Mutational analysis of a nanobody designed against a Paenibacillus glyoxalase

Target glyoxalase: MPDLNERTNKLYIKHAVGSRMLLDVSGTQKPFELAECPRGWSFVIEQVDAETVQQLKGCARDLNIFYFVEQPGHPVHKRWFYDKDIPQLHHNAETGCLTIEIDSMMEYNNEKV

Starting nanobody: QVQLQESGGGLVQAGGSLRLSCAASERIFSIYALGWYRQAPGKEREFVATIAPNDRTYYADSVKGRFTISRDNAKNTVYLQMNSLKPEDTAVYYCAAFDIDDPGEPKYWGQGTQVTVSS

Co-folded model of the target and the binder:
């Protein structure tokens, strides 16, 4: 079957020191939503447990969020989201939804030339 | 074309200070984290300090409080101010650039500058 080019969305929340993985939200389905908001950008991520949220809040000052879109035949579209101060994290424990608001984004291409 | 160029190394007595400079190309300076690594004779290369494009800084425990990394966006240059130098700081110091999303092996290295701290 010649259906070409399912887009793959990869969302990584990493610690800025050593780029340690804190949360990996990746796959062919997108279990998160990204939108603009007054503060800048809002990620809503489903099914995040309270222990993970506590870990993220504990190092909120050092969070880097990387959003990659992969599509065969195209360069990877890379965006780095970060906060100039501290991102705002809100967790709904009943639904498991984690909302992260941050104020900065940089699109980049780090392919070696 | 040289992507990263170090300068400022030399010989200094213990307790003294040096400032290292690393000039980067505009592209590297704007999208990579820049940092300093060092290698003493007979030892493995080790991390010293890094500064990301968003100005956040990180230090190895062995240099925290004595070394300061900074950047000058107008000159595309990163500095390492080294104070209270000890003989143990003797090494070749390398400027390096690495991906902010995957800091495994740095993608670019400078040629290195020798720092020698005499007792």
């Amino acid at each position: 079957m010649p259906d070409l080019n399912e887009r793959t969305n990869k969302l990584y929340i990493k610690h800025a020191v050593g780029s340690r993985m804190l949360l990996d939200v990746s796959g062919t389905q997108k279990p998160f939503e990204l939108a603009e908001c007054p503060r800048g950008w809002s990620f809503v991520i489903e099914q995040v447990d309270a222990e993970t949220v506590q870990q993220l809040k504990g190092c909120a000052r050092d969070l880097n969020i990387f959003y990659f879109v992969e599509q065969p035949g195209h360069p990877v579209h890379k965006r780095w989201f970060y906060d100039k101060d501290i991102p705002q994290l809100h967790h709904n424990a009943e639904t498991g939804c984690l909302t992260i608001e941050i104020d900065s984004m940089m699109e980049y291409n780090n392919e070696k030339v | 074309q040289v992507q990263l160029q170090e300068s400022g190394g030399g010989l200094v007595q213990a307790g003294g200070s040096l400032r290292l400079s690393c000039a980067a190309s505009e592209r590297i300076f704007s999208i990579y984290a820049l940092g300093w690594y060092r290698q003493a004779p007979g030892k493995e290369r080790e991390f010293v300090a890094t500064i990301a494009p968003n100005d956040r800084t990180y230090y190895a425990d062995s240099v925290k409080g004595r070394f300061t990394i900074s950047r000058d966006n107008a000159k595309n240059t990163v500095y390492l101010q080294m104070n209270s130098l000890k003989p143990e700081d003797t090494a070749v110091y390398y400027c390096a650039a690495f991906d902010i999303d995957d800091p495994g092996e740095p993608k670019y290295w400078g040629q290195g500058t020798q720092v020698t701290v005499s007792s």

The site is a set of strands carrying the target's Phe66, Phe68, Trp80 and Met106 alongside Lys14 and Lys78. Target loops around Ser19, Arg61 and Asp85 border it, as does a C-terminal stretch containing Tyr108 and Asn110. In the starting nanobody, CDR3 lies against the aromatic residues, CDR2 reaches Trp80 and the nearby loops, and CDR1 meets the C-terminal stretch. Numbering is sequential along each chain and follows no antibody scheme. All structures and effects on binding are computed estimates, and none has been measured.

Carrying D101E/D102N/Y108W in CDR3, the binder is predicted to improve on the starting design, and this variant becomes the running best. Binder Glu101 keeps the aspartate's salt bridge to target Lys78 and its hydrogen bonds to target Tyr108 and Asn110. Binder Asn102 stays at the margin, while Trp108 rests on target Val113 where the tyrosine met Lys112. In CDR1, Ile31 and Tyr32 gain packing as Arg27 loses hydrogen bonds. No single mutation can be credited.

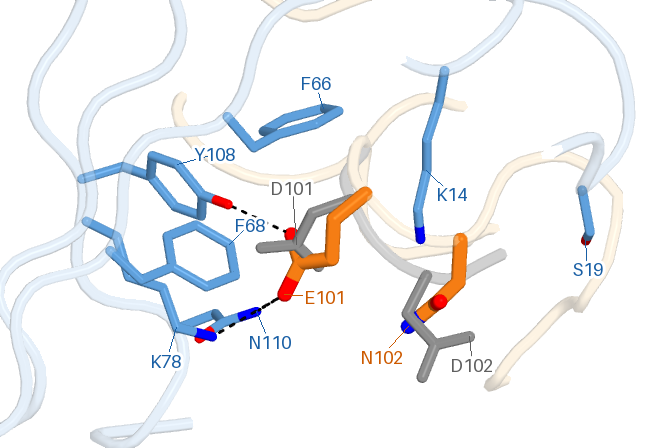
D101E and D102N are shown with old side chains in gray, new ones in orange, and target residues, including Lys78, Tyr108 and Asn110, in blue. Dashes in these pictures mark polar contacts in a single prediction; a bond that most other predictions lack is treated as absent in the text.

For Y58W/E101R/E105D, the predicted call is far worse. The binder cannot be placed reliably, so its new contacts are unknown. Previously, binder Tyr58 lay on target Ala16 and Val17, Glu105 bonded to target Ser19, and Glu101 paired with target Lys78. Repulsion between the new arginine and that lysine is a plausible cause, although the other mutations may contribute.

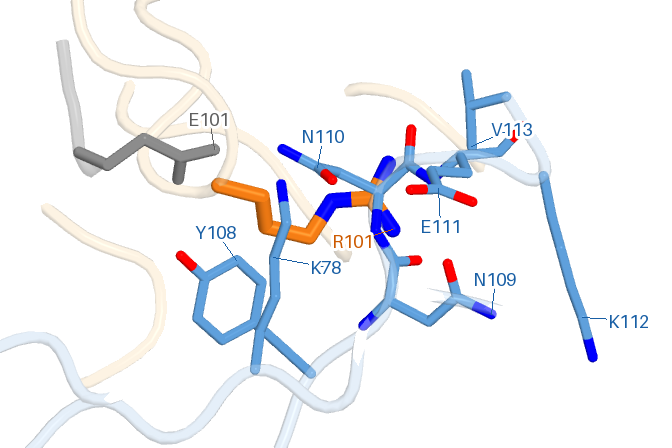
E101R is laid onto the earlier design's pose, near target Lys78, Tyr108 and Asn110.

Versus the running best, the I100P/N102D/P103L variant is predicted to be the weaker binder. In CDR3, Pro100 still meets target Phe66, Trp80 and Tyr108, and Asp102 remains peripheral. Binder Leu103 keeps a backbone hydrogen bond to target Ser19 but gives up the proline's packing on Ala16 through Gly18. The smaller, more rigid Pro100 may fit the aromatic surface less well, but its effect is not isolated.

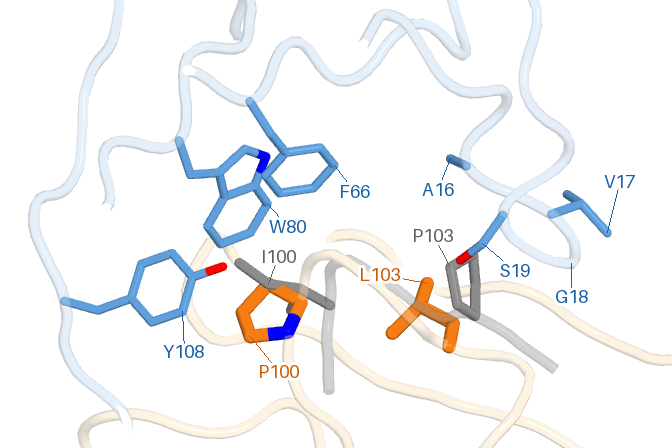
I100P and P103L are shown with target Ala16 through Ser19, Phe66, Trp80 and Tyr108.

With P53I/E101D/P103I, the modelled association with the target deteriorates. CDR2 position 53 trades target Trp80 for Met106, and nearby Arg56 loses its hydrogen bonds to the target backbone. The shorter Asp101 still pairs with target Lys78 but no longer reaches Asn110, while Ile103 only grazes the target loop that proline covered. Any of these losses could matter.

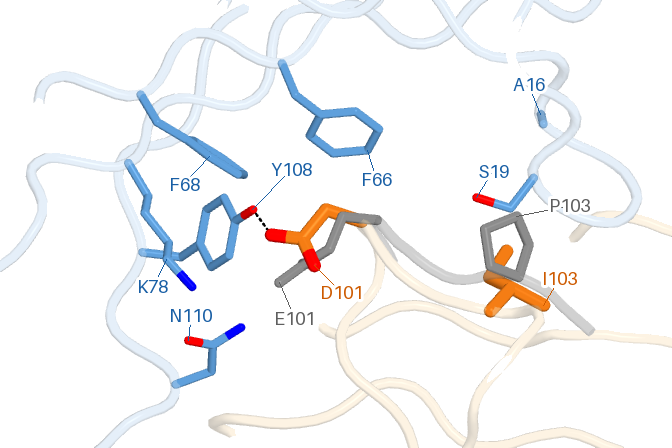
E101D and P103I are shown with target residues including Ala16, Ser19, Lys78 and Asn110.

Carrying Y58N/D99A/P103D, the binder is impaired in predicted binding relative to the running best. Its pose changes, and binder Asp103 now engages target Lys78, Tyr108 and Asn110, the partners of Glu101 in the earlier pose. Binder Ala99 cannot make the aspartate's hydrogen bond to Asn110, while Asn58 bonds to the backbone of target Val17. The rearrangement suggests that the site around Lys78 attracts a carboxylate even from another loop position.

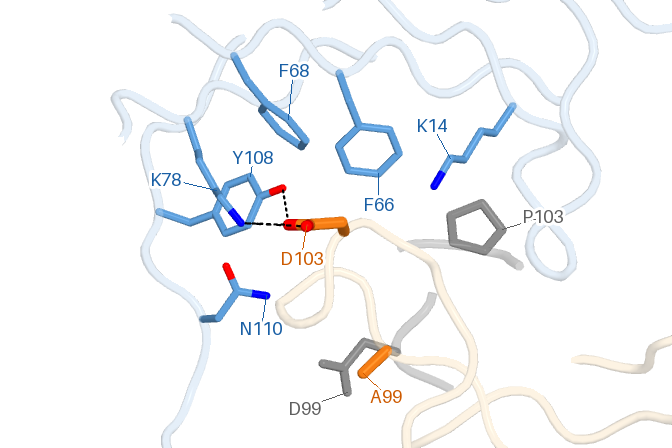
P103D and D99A are shown near target Lys78, Tyr108 and Asn110, with the old binder laid onto the new pose.

For N102L, the predicted call is better, and the mutation is carried forward. It replaces a polar amide in CDR3 with a hydrophobic side chain of similar size. Both residues only brush target Lys14 and Ser19, so the contacts do not explain the gain.

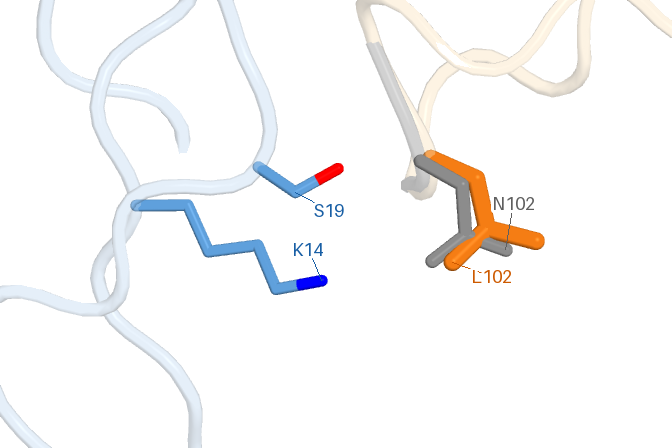
N102L is shown beside target Lys14 and Ser19.

Versus the running best, the E101A variant is expected to be a far weaker binder. Alanine retains the backbone bond to target Lys14 and the packing against Phe66 and Phe68, but loses the salt bridge to Lys78 and the hydrogen bonds to Tyr108 and Asn110. Binder Asp99 picks up Lys78 and Tyr108, apparently without compensating. This single mutation points to the glutamate side chain as a central anchor.

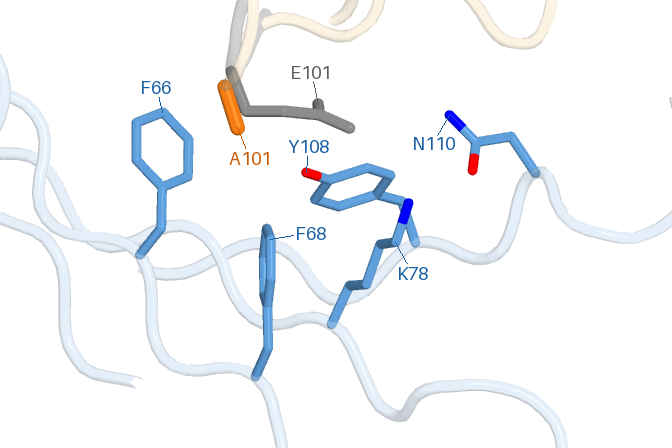
E101A is shown with target Phe66, Phe68, Lys78, Tyr108 and Asn110.

With R56T, the computed association weakens. Arg56 in CDR2 donates hydrogen bonds to the backbone of target Arg61, Asp83 and Asp85, whereas the short threonine makes no lasting contact. The arginine's reach across these loops seems to outweigh the cost of placing its charge near that of Arg61.

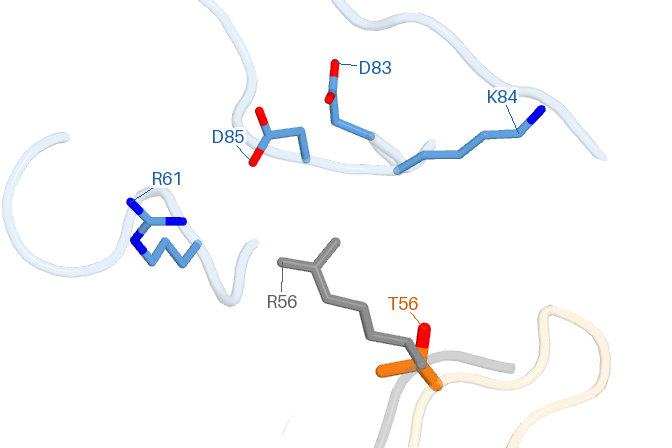
R56T is shown with target Arg61, Asp83, Lys84 and Asp85.

Carrying I100L/L102N/P103L, the binder is improved in predicted binding and becomes the running best. Binder Leu100 meets the same target aromatics as isoleucine, and Leu103 again sheds the proline's packing while holding target Ser19 through its backbone. Binder Ile31 gains contact with target Tyr108, and Glu101 gains a backbone bond to Ser19. Because L102N undoes a favorable mutation and P103L also appeared in a weaker variant, a better fit of Leu100 is a reasonable but unconfirmed explanation.

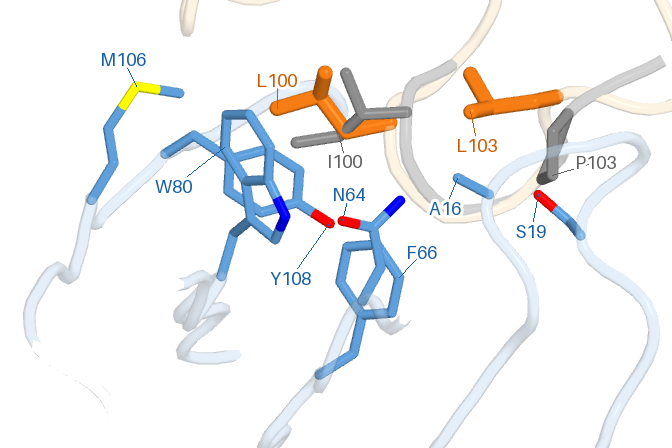
P103L and I100L are shown with target residues including Ser19, Phe66, Trp80 and Tyr108.

For Y32S, the predicted call is worse. Tyr32 in CDR1 lies against target Asn110 and Val113 and hydrogen-bonds to the Asn110 backbone. Serine keeps a hydroxyl but maintains none of these contacts, suggesting that the ring supplies the length and surface needed to hold the target's C-terminal stretch.

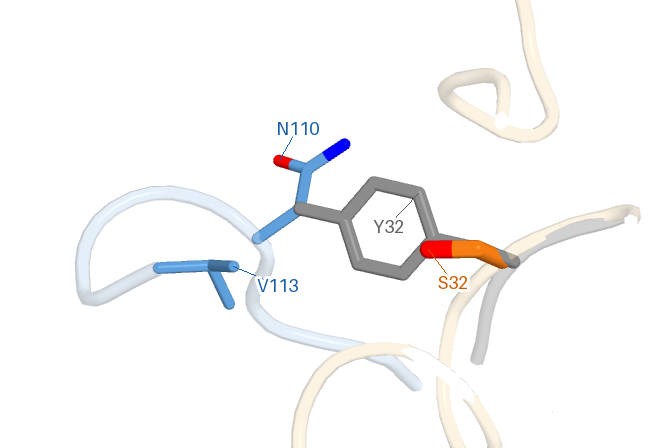
Y32S is shown with target Asn110 and Val113.

Versus the running best, the P53R variant is predicted to bind far more weakly. The arginine in CDR2 keeps the proline's contact with target Trp80 and adds Met106, but binder Ile31 loses Met106 and Tyr108, and Arg27 loses its bond to target Asn109. A long, charged side chain probably suits this hydrophobic patch poorly and may crowd out CDR1. The earlier Ile53 also reached Met106 in a variant that fared worse.

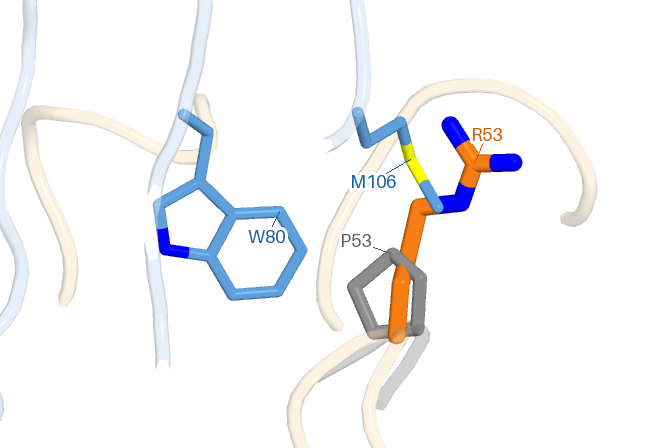
P53R is shown with target Trp80 and Met106.

With R56K/L103P/K107S, the modelled association deteriorates sharply. Binder Lys56 preserves the positive charge but bonds only to the backbone of target Asp83, presumably because an amine cannot span the acceptors that a guanidinium group can. Binder Pro103 packs against target Ala16 and Ser19 without the leucine's backbone bond, and Ser107 loses a faint contact with target Asn110. This variant alone cannot apportion the loss.

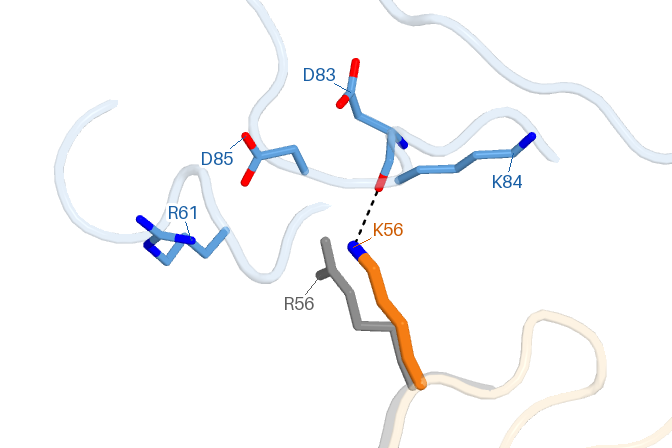
R56K is shown with target Arg61, Asp83, Lys84 and Asp85.

Carrying E101Q, the binder is expected to bind less well than the running best. Glutamine has nearly the shape of glutamate and keeps the backbone bonds and the contacts with target Phe66 and Phe68. It loses the Lys78 salt bridge and the hydrogen bonds to target Tyr108 and Asn110, which implies that the negative charge itself organizes this polar network.

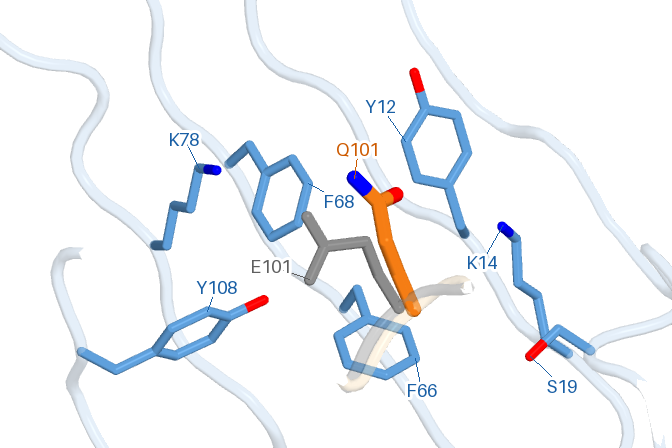
E101Q is shown with target residues including Phe66, Phe68, Lys78 and Tyr108.

For R56K/E101D/L103P, the predicted call is far worse. Binder Lys56 again holds only target Asp83, and Pro103 exchanges a hydrogen bond to target Ser19 for packing. Binder Asp101 keeps the salt bridge but loses its bond to target Asn110 and its packing on Tyr108. Every charge is conserved, so side-chain reach and loop geometry appear to matter as well.

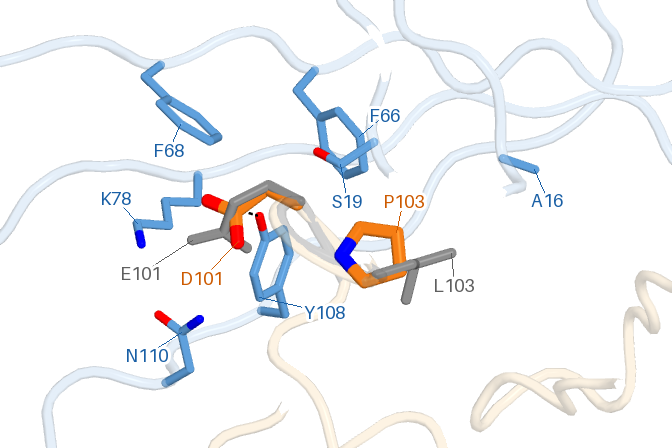
E101D and L103P are shown with target residues including Ser19, Lys78, Tyr108 and Asn110.

Versus the running best, the L100I/L103P/W108Y variant is computed to be a much weaker binder. All three mutations restore starting residues. Binder Ile100 and Tyr108 keep the partners of the residues they replace, while Pro103 lacks the backbone bond to target Ser19. Elsewhere, binder Ile31, Tyr32 and Arg56 each lose an interaction, although Glu101 gains a salt bridge to target Lys14. The local changes hardly account for so large a drop, which may reflect how CDR3 seats the other loops.

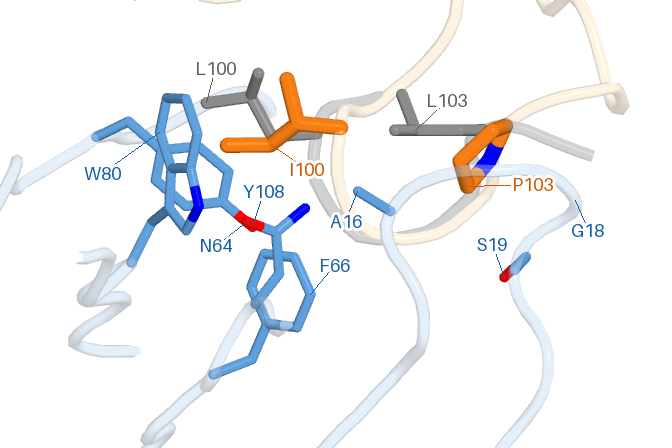
L100I and L103P are shown with target residues including Ser19, Phe66, Trp80 and Tyr108.

With K107S, the predicted association holds about level, and the running best is retained. The CDR3 lysine only skims target Asn110, and serine is similarly marginal near Lys112. This tolerance suggests that the large loss with R56K/L103P/K107S arises mainly from one or both of the other mutations.

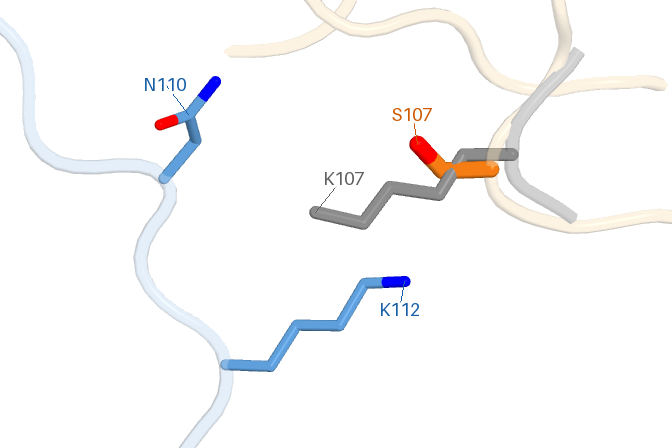
K107S is shown with target Asn110 and Lys112.

The best design overall carries I100L/D101E/D102N/P103L/Y108W relative to the start. It is predicted to bind far better than the starting nanobody, and its interface is modelled with confidence.

Final nanobody: QVQLQESGGGLVQAGGSLRLSCAASERIFSIYALGWYRQAPGKEREFVATIAPNDRTYYADSVKGRFTISRDNAKNTVYLQMNSLKPEDTAVYYCAAFDLENLGEPKWWGQGTQVTVSS

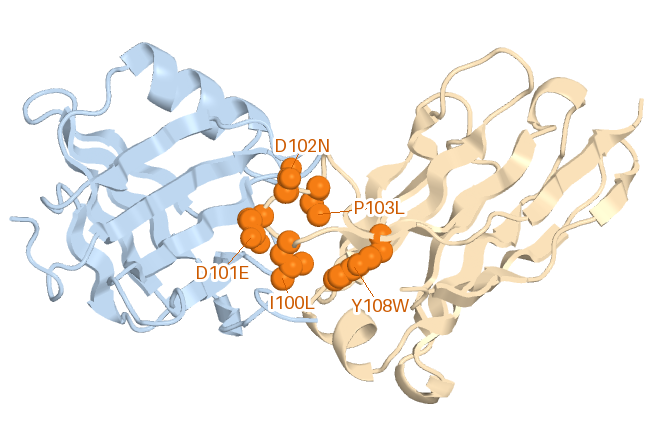
The final complex is shown with the target in pale blue, the binder in pale orange, and side chains that differ from the start as orange spheres.

The predictions favor a glutamate at binder position 101, with the charge to pair with target Lys78 and the length to engage Tyr108 and Asn110. Single mutations also support an arginine at 56 to bridge the target's loop backbones, a tyrosine at 32 against its C-terminal stretch, and a compact proline at 53 beside Trp80. Binder Leu100 on the aromatic patch, Leu103 near target Ser19 and Trp108 on target Val113 are favored in combination, without individual evidence. Position 107 tolerates serine, and leucine at 102 helps in an earlier background but is untested in the final one. The predictions argue against removing or reversing the charge at 101, shortening the side chains at 32 or 56, and placing a large charged residue at 53.